Designing a helical minibinder for a DUF3253 domain-containing protein

The chosen site on the DUF3253 domain-containing protein from uncultured Tateyamaria sp. poses a problem of mixed chemistry. Its helices and neighbouring loops place acidic and basic side chains beside small nonpolar patches, so a binder must cover those patches without stranding a charge. All structures and outcomes here are model predictions, and experiments might show different effects.

Target sequence: MWARMHMKVSVDAAKRHWPRRRTPPPYHTMTDDRDIEAAILDGVARRGAGKTICPSEVARSLSPQEWRALMPHVRRVVQTLADVRQISVTQKGVPVSALSAKGPIRLGLPSGPVSS

Starting binder sequence: PPTLRELQLLYFDLVNAYRFLGVLKRKIRRAEEEEGAEEDLRFFREMFEERLKEYREVRREFIRKLREFIRSQ

In silico complex, binder last:
Amino acid sequence: MWARMHMKVSVDAAKRHWPRRRTPPPYHTMTDDRDIEAAILDGVARRGAGKTICPSEVARSLSPQEWRALMPHVRRVVQTLADVRQISVTQKGVPVSALSAKGPIRLGLPSGPVSS
Amino acid sequence: PPTLRELQLLYFDLVNAYRFLGVLKRKIRRAEEEEGAEEDLRFFREMFEERLKEYREVRREFIRKLREFIRSQ
């Protein structure tokens, strides 16, 4: 019968081409700069002075299933916060740019007195 | 007695924790609306509960320190 065989196949096809389901957009379209900023600032504050977190910890807290795809966006927001000195960004203890640094970076509370 | 700077830093921590609780709440609402998102829903609910507990601890400390500061003025 067309309906029985068609019903099974149609349900699968409808899910691909005409979604009846209410699914949220992919994480990167649901996660904006303000969400990432909040996660970073909460994360460094919770870790505390003299300690650090990595950007992947932030990304995983926002999108546990697809955090790798969020990483470029996280790094951009990290740099924005570092530019206004709300966080520190280091690699092996040396200040770096979150946008150009290769390999793992660390995020922390800003250290010492600031000029501004 | 606590200093004004100590209160300002603690308030900043409260604001940031509160903002992140809001992010988690939105993530929970979305996972509740999505079929098959049970793993995400559990993850965000568990994190929300953990962060809410921490927020309440910091808020309690802030209120206590604020009262001490006011008394010292």
């Amino acid at each position: 019968m067309w309906a029985r065989m068609h019903m099974k196949v149609s349900v699968d096809a409808a899910k691909r081409h005409w979604p009846r389901r209410r699914t949220p957009p992919p994480y990167h379209t649901m996660t904006d700069d303000r969400d990432i900023e909040a996660a970073i600032l909460d994360g460094v504050a919770r870790r505390g002075a003299g300690k650090t977190i990595c950007p992947s910890e932030v990304a995983r807290s926002l999108s546990p299933q697809e955090w790798r795809a969020l990483m470029p966006h996280v790094r951009r927001v990290v740099q924005t916060l570092a530019d206004v000195r709300q966080i520190s960004v280091t690699q092996k203890g040396v200040p770096v740019s979150a946008l150009s640094a290769k390999g793992p970076i660390r995020l922390g509370l800003p250290s010492g007195p600031v000029s501004s | 007695p606590p200093t004004l700077r100590e209160l300002q830093l603690l308030y900043f921590d409260l604001v940031n924790a509160y903002r992140f609780l809001g992010v988690l709440k939105r993530k929970i609402r979305r996972a509740e609306e999505e079929e098959g998102a049970e793993e995400d829903l559990r993850f965000f609910r568990e994190m929300f509960e953990e962060r809410l507990k921490e927020y309440r601890e910091v808020r309690r400390e802030f209120i206590r320190k604020l009262r001490e500061f006011i008394r010292s003025q």

The 73-residue binder presents two helices to the target. Each trial alters the best design so far, called the incumbent, and is compared with it. Changes always refer to binder positions.

Trial 1. R30E reverses the charge of binder Arg30, a residue of the first helix that only grazes target Pro24 and Met30. Predicted binding is essentially unchanged, and the incumbent stays. The binder shifts, and the glutamate finds no lasting partner. A residue so lightly engaged probably has little to lose.

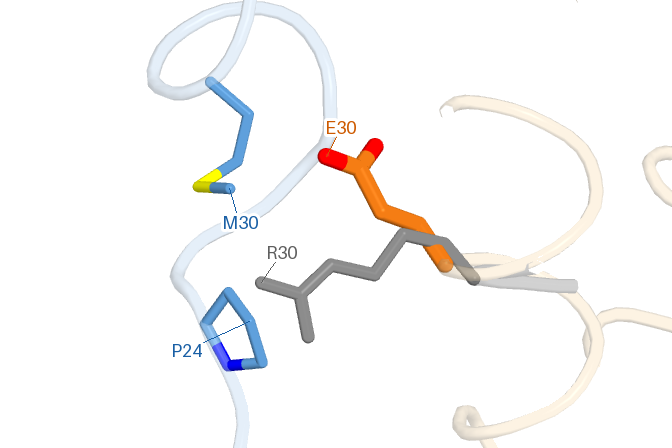
R30E near target Pro24 and Met30, with the old side chain in gray, the new one in orange and target residues in blue. These views use one predicted model apiece and draw its polar contacts as dashes; a bond that most other predictions lack is treated as absent in the text.

Trial 2. R26P replaces binder Arg26, which forms a salt bridge from the first helix to target Asp35. Computed binding goes down sharply, and the model cannot place the variant reliably. Proline carries no charge and lacks the backbone NH that a helix needs, so the lost bridge, a distorted helix or both could be responsible.

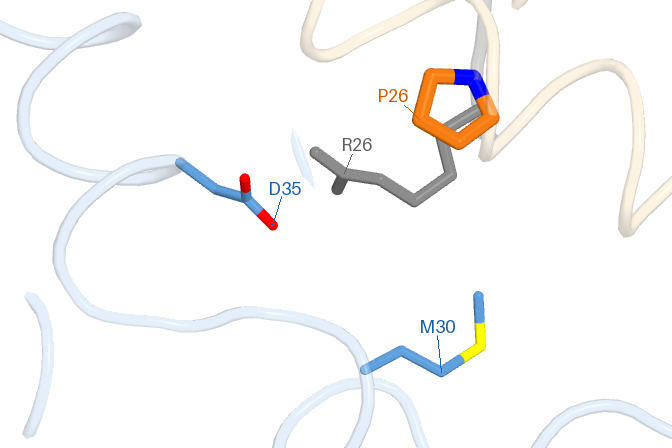
R26P overlaid on the incumbent's pose, with target Met30 and Asp35.

Trial 3. E50W/R51G alters adjacent residues of the second helix. Binder Glu50 has no persistent target contact, while Arg51 pairs with target Asp42 and lies against target Arg46 despite their like charge. The variant scores far below the incumbent in predicted binding and has no dependable pose. Glycine removes the bridge and tends to loosen helices, a plausible cause, although the bulky tryptophan may contribute.

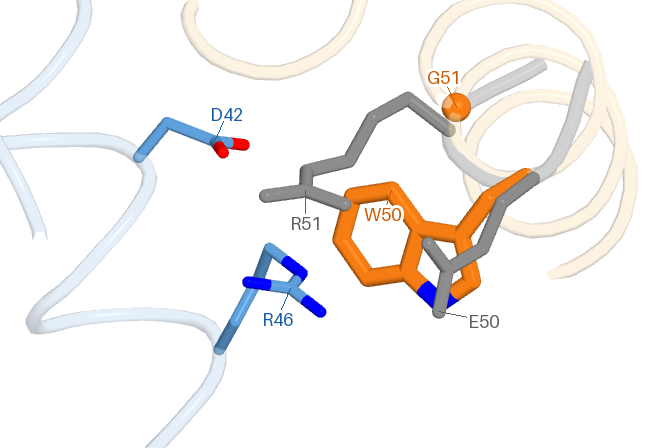
E50W/R51G overlaid on the incumbent's pose, with target Asp42 and Arg46.

Trial 4. R19L puts a nonpolar side chain in the first helix, where binder Arg19 bridges to target Glu37 and rests on Ala38. Predicted binding is reduced. In a shifted pose, the leucine only brushes Ala38, and a new hydrogen bond from binder Asp40 to target Gln65 does not make up the difference. Removing a positive charge beside an acidic stretch of the target is the likely cost.

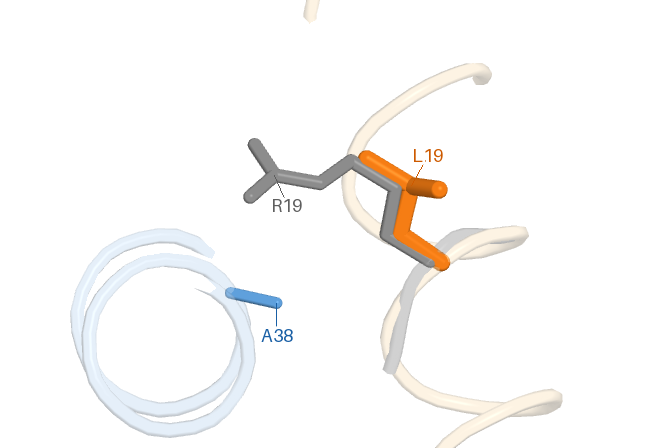
R19L beside target Ala38, with the old binder overlaid on the new pose.

Trial 5. F20H/F44A replaces an aromatic residue on each helix. Binder Phe20 covers target Ala38, Ala39 and Asp42, and Phe44 lies against target Leu62 and Pro64. Computed binding goes down. The binder docks differently, with His20 hydrogen-bonding to target Arg76 and Asp83 and touching Gln79 and Thr80, while Ala44 meets target Val84. Giving up two large nonpolar rings probably weakens the hold on the original site, but their shares cannot be separated.

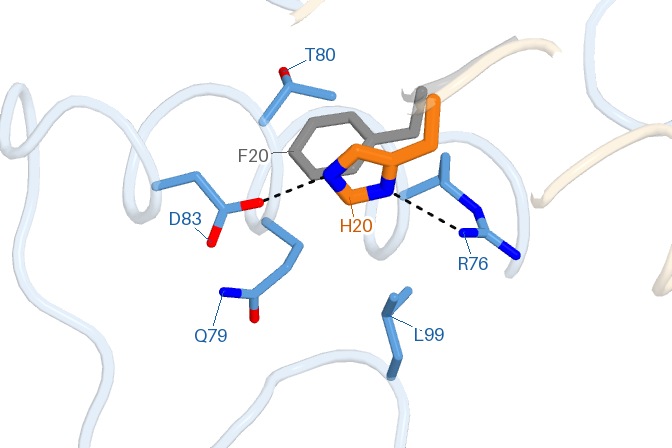
F20H with target Arg76, Gln79, Thr80, Asp83 and Leu99, the old binder overlaid on the new pose.

Trial 6. R26M/E54N neutralizes two binder charges, those of Arg26, paired with target Asp35, and Glu54, paired from the second helix with target Arg46. Predicted binding is greatly reduced, and no trustworthy complex emerges. Neither replacement can form a salt bridge. Methionine suits a helix, so the result hints that charge pairing matters even without a proline, though either change could dominate.

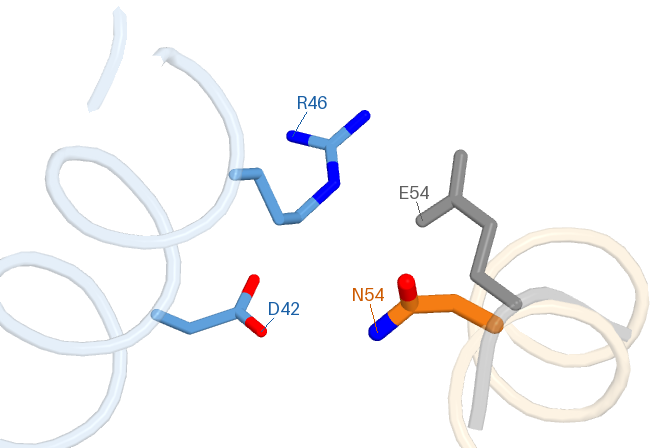
E54N overlaid on the incumbent's pose, with target Asp42 and Arg46.

Trial 7. R51W exchanges binder Arg51, the partner of target Asp42 and neighbour of target Arg46, for tryptophan. Computed binding falls steeply, leaving the binder's position uncertain. An indole ring could in principle stack on Arg46, but it cannot balance the charge of Asp42. This single change shows that position 51 is sensitive, whether through charge or fit.

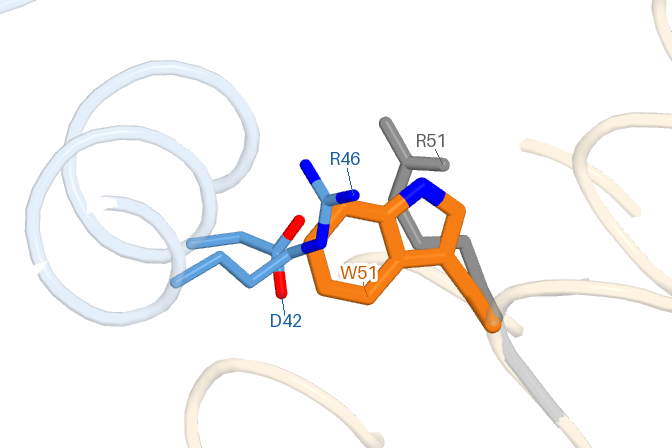
R51W overlaid on the incumbent's pose, with target Asp42 and Arg46.

Trial 8. N16D/F43L changes binder Asn16, which touches target Leu41 from the first helix, and Phe43, which lies on target Ser61 and Pro64 from the second. For predicted binding, the pair scores well below the incumbent, with no credible docking. Aspartate brings a negative charge toward a leucine on an already acidic helix, while Leu43 offers proline no flat ring. Either could account for the large loss.

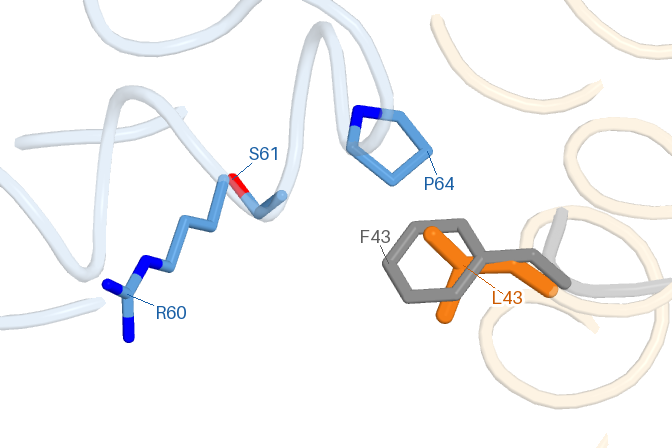
F43L overlaid on the incumbent's pose, with target Arg60, Ser61 and Pro64.

Trial 9. F20H/E39Y replaces binder Phe20, over target Ala38, Ala39 and Asp42, together with Glu39, a second-helix residue in faint contact with target Gln65. Predicted binding is much reduced. The binder again relocates: His20 lies against target Arg76, Gln79 and Thr80 and hydrogen-bonds to Thr80 and Asp83, while Tyr39 meets target Arg85. Both variants carrying His20 move to this surface, suggesting that a polar ring suits the alanine patch poorly, although F20H is never tested alone.

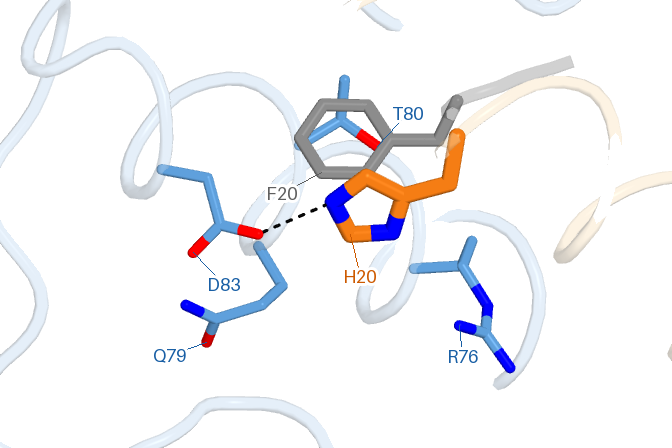
F20H with target Arg76, Gln79, Thr80 and Asp83, the old binder overlaid on the new pose.

Trial 10. R19E/F43L reverses the charge of binder Arg19, the partner of target Glu37, and shrinks Phe43, which contacts target Ser61 and Pro64. Computed binding goes down heavily, and the model settles on no convincing arrangement. Glu19 would be expected to repel Glu37. However, F43L also appears in trial 8, so it could underlie both losses.

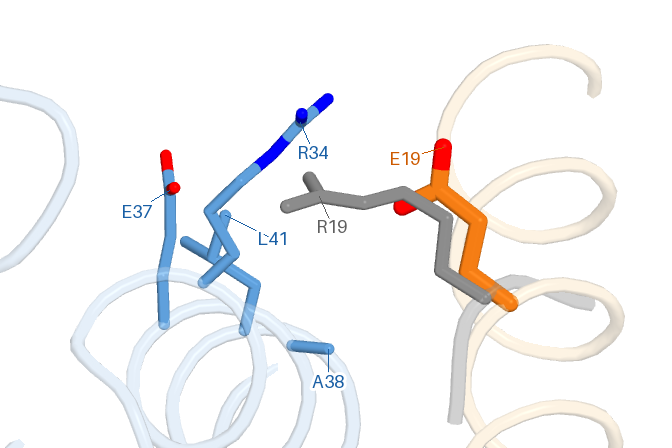
R19E overlaid on the incumbent's pose, with target Arg34, Glu37, Ala38 and Leu41.

Trial 11. F43W/F44A enlarges one binder ring and removes the next, where the two phenylalanines jointly cover target Ser61, Leu62 and Pro64. Predicted binding drops far below the incumbent's. In a displaced pose, Trp43 keeps contact with Pro64 and hydrogen-bonds to the backbone of target Arg60, but Ala44 no longer holds any target contact. One larger ring apparently cannot replace two that spread across the patch.

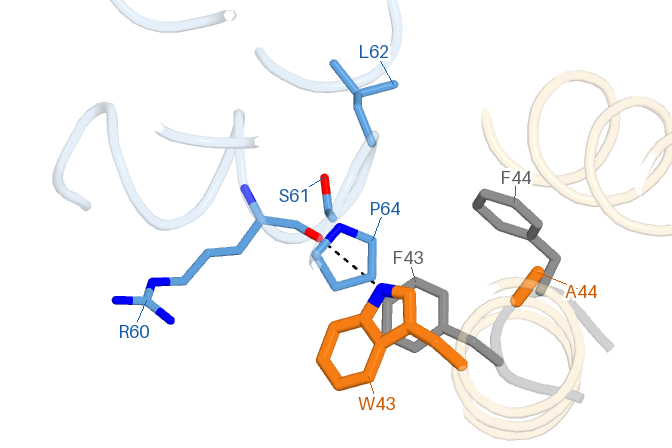
F43W/F44A with target Arg60, Ser61, Leu62 and Pro64.

Trial 12. R19K substitutes another basic residue for binder Arg19, which pairs with target Glu37 and touches Ala38. Predicted binding is about level, so the starting design remains the incumbent. The pose moves, and lysine makes only glancing contact with Ala38, without the salt bridge. Leucine in trial 4 has similarly sparse contacts yet fares worse, which suggests that positive charge in this region matters more than the particular bridge.

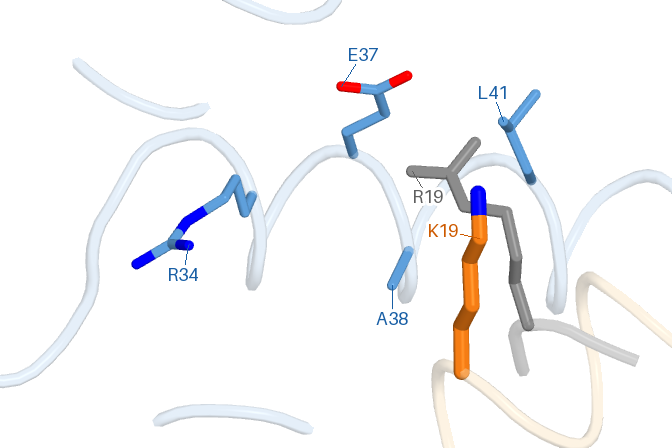
R19K with target Arg34, Glu37, Ala38 and Leu41.

Trial 13. N16T/E39K changes binder Asn16, against target Leu41, and Glu39, at the fringe of target Gln65. Computed binding goes up, and both changes are carried forward in a new incumbent. The pose shifts, but Thr16 still meets Leu41 and Lys39 only skims Gln65, so the contacts do not explain the gain. Threonine's methyl group may suit leucine, or added positive charge may suit the acidic site, but neither change is isolated.

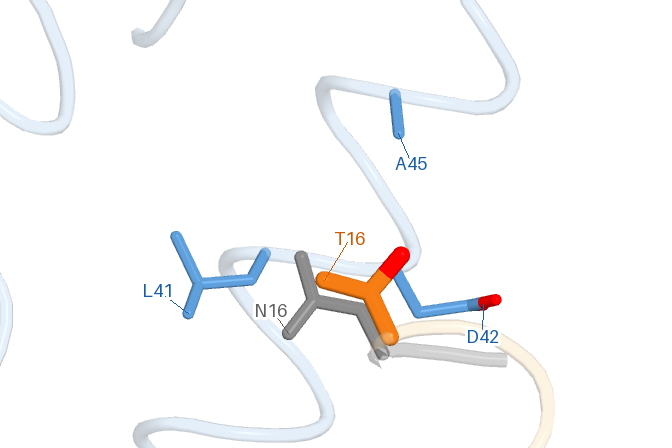
N16T with target Leu41, Asp42 and Ala45.

Trial 14. V23N/F44Y makes two nonpolar binder residues more polar: Val23, which rests on target Asp35 from the first helix, and Phe44, on target Leu62 and Pro64. Against the new incumbent, predicted binding is severely reduced, and the placement becomes unreliable. Burying an amide or hydroxyl without a partner is costly, and asparagine is also a poor helix former. These are possible causes, and the two changes cannot be disentangled.

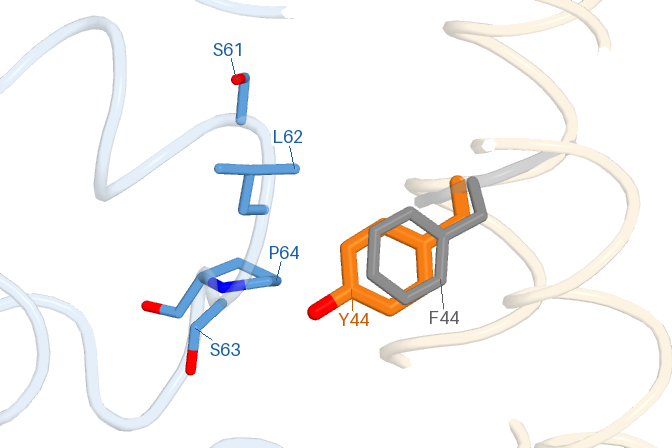
F44Y overlaid on the incumbent's pose, with target Ser61, Leu62, Ser63 and Pro64.

Trial 15. R51M puts a long, flexible, neutral chain in place of binder Arg51, which bridges to target Asp42 beside Arg46. The variant scores far below the incumbent in computed binding and yields no well-defined complex. Methionine preserves much of arginine's reach and removes any repulsion from Arg46, apparently to no avail. Glycine, tryptophan and methionine differ widely in size but all lack charge, pointing to the Asp42 bridge as the common loss.

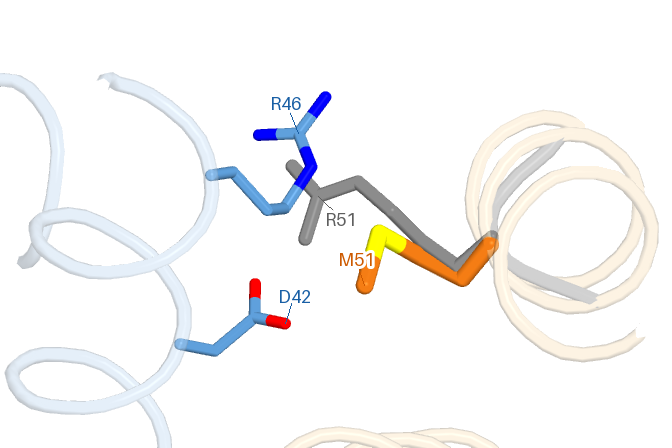
R51M overlaid on the incumbent's pose, with target Asp42 and Arg46.

Trial 16. E34H alters the loop between the binder's helices, where Glu34 lightly touches target Tyr27 and Met30. Predicted binding is improved, and the variant becomes the incumbent. His34 now rests against Tyr27. Elsewhere, binder Lys27 and Arg30 gain hydrogen bonds to the backbone of target Met30 and His28 respectively, and binder Phe12 reaches target Ala45. A ring probably suits the tyrosine better than a carboxylate does and may help settle the target's loop against the binder.

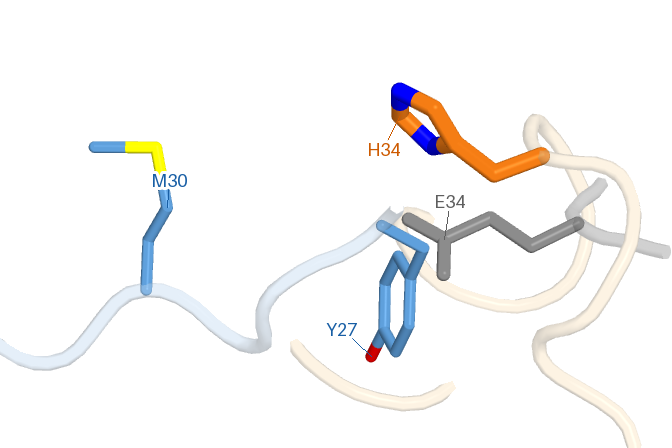
E34H with target Tyr27 and Met30.

The best design overall carries N16T/E34H/E39K. Its predicted binding exceeds that of the starting design, and its interface is modelled with confidence.

Final binder sequence: PPTLRELQLLYFDLVTAYRFLGVLKRKIRRAEEHEGAEKDLRFFREMFEERLKEYREVRREFIRKLREFIRSQ

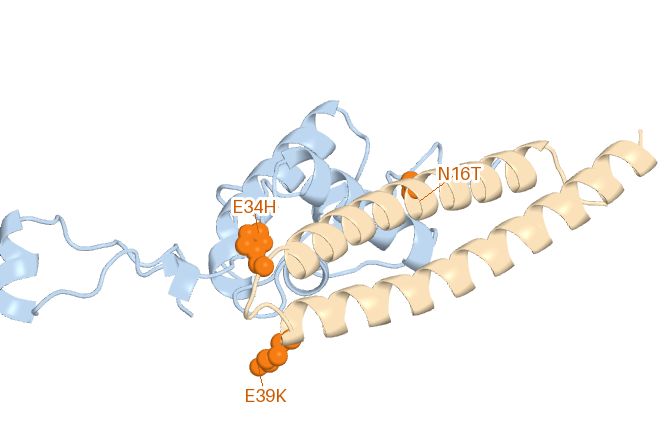
The final complex, with the target in pale blue, the binder in pale orange and side chains that differ from the start as orange spheres.

Against this target, the predictions favor charges that complement the acidic helix. The clearest case is binder Arg51 opposite target Asp42, even with target Arg46 nearby. Binder position 19 accepts arginine or lysine near target Glu37. The bridges from binder Arg26 to target Asp35 and from binder Glu54 to target Arg46 also appear worth keeping, though that evidence is less clean.

The predictions also favor nonpolar cover, with binder Phe20 over the target's alanine patch, Val23 against target Asp35, and Phe43 and Phe44 across target Ser61, Leu62 and Pro64, although these positions are tested only in paired changes. At the margins, they favor binder His34 against target Tyr27, and Thr16 together with Lys39. Binder Lys27 hydrogen-bonds to the target's loop but is never varied, and position 30 tolerates charge reversal in the starting design. The changes to avoid, on these predictions, are neutralizing binder positions 19 or 51, putting proline in the contacting helix, and shrinking the phenylalanines or making them more polar.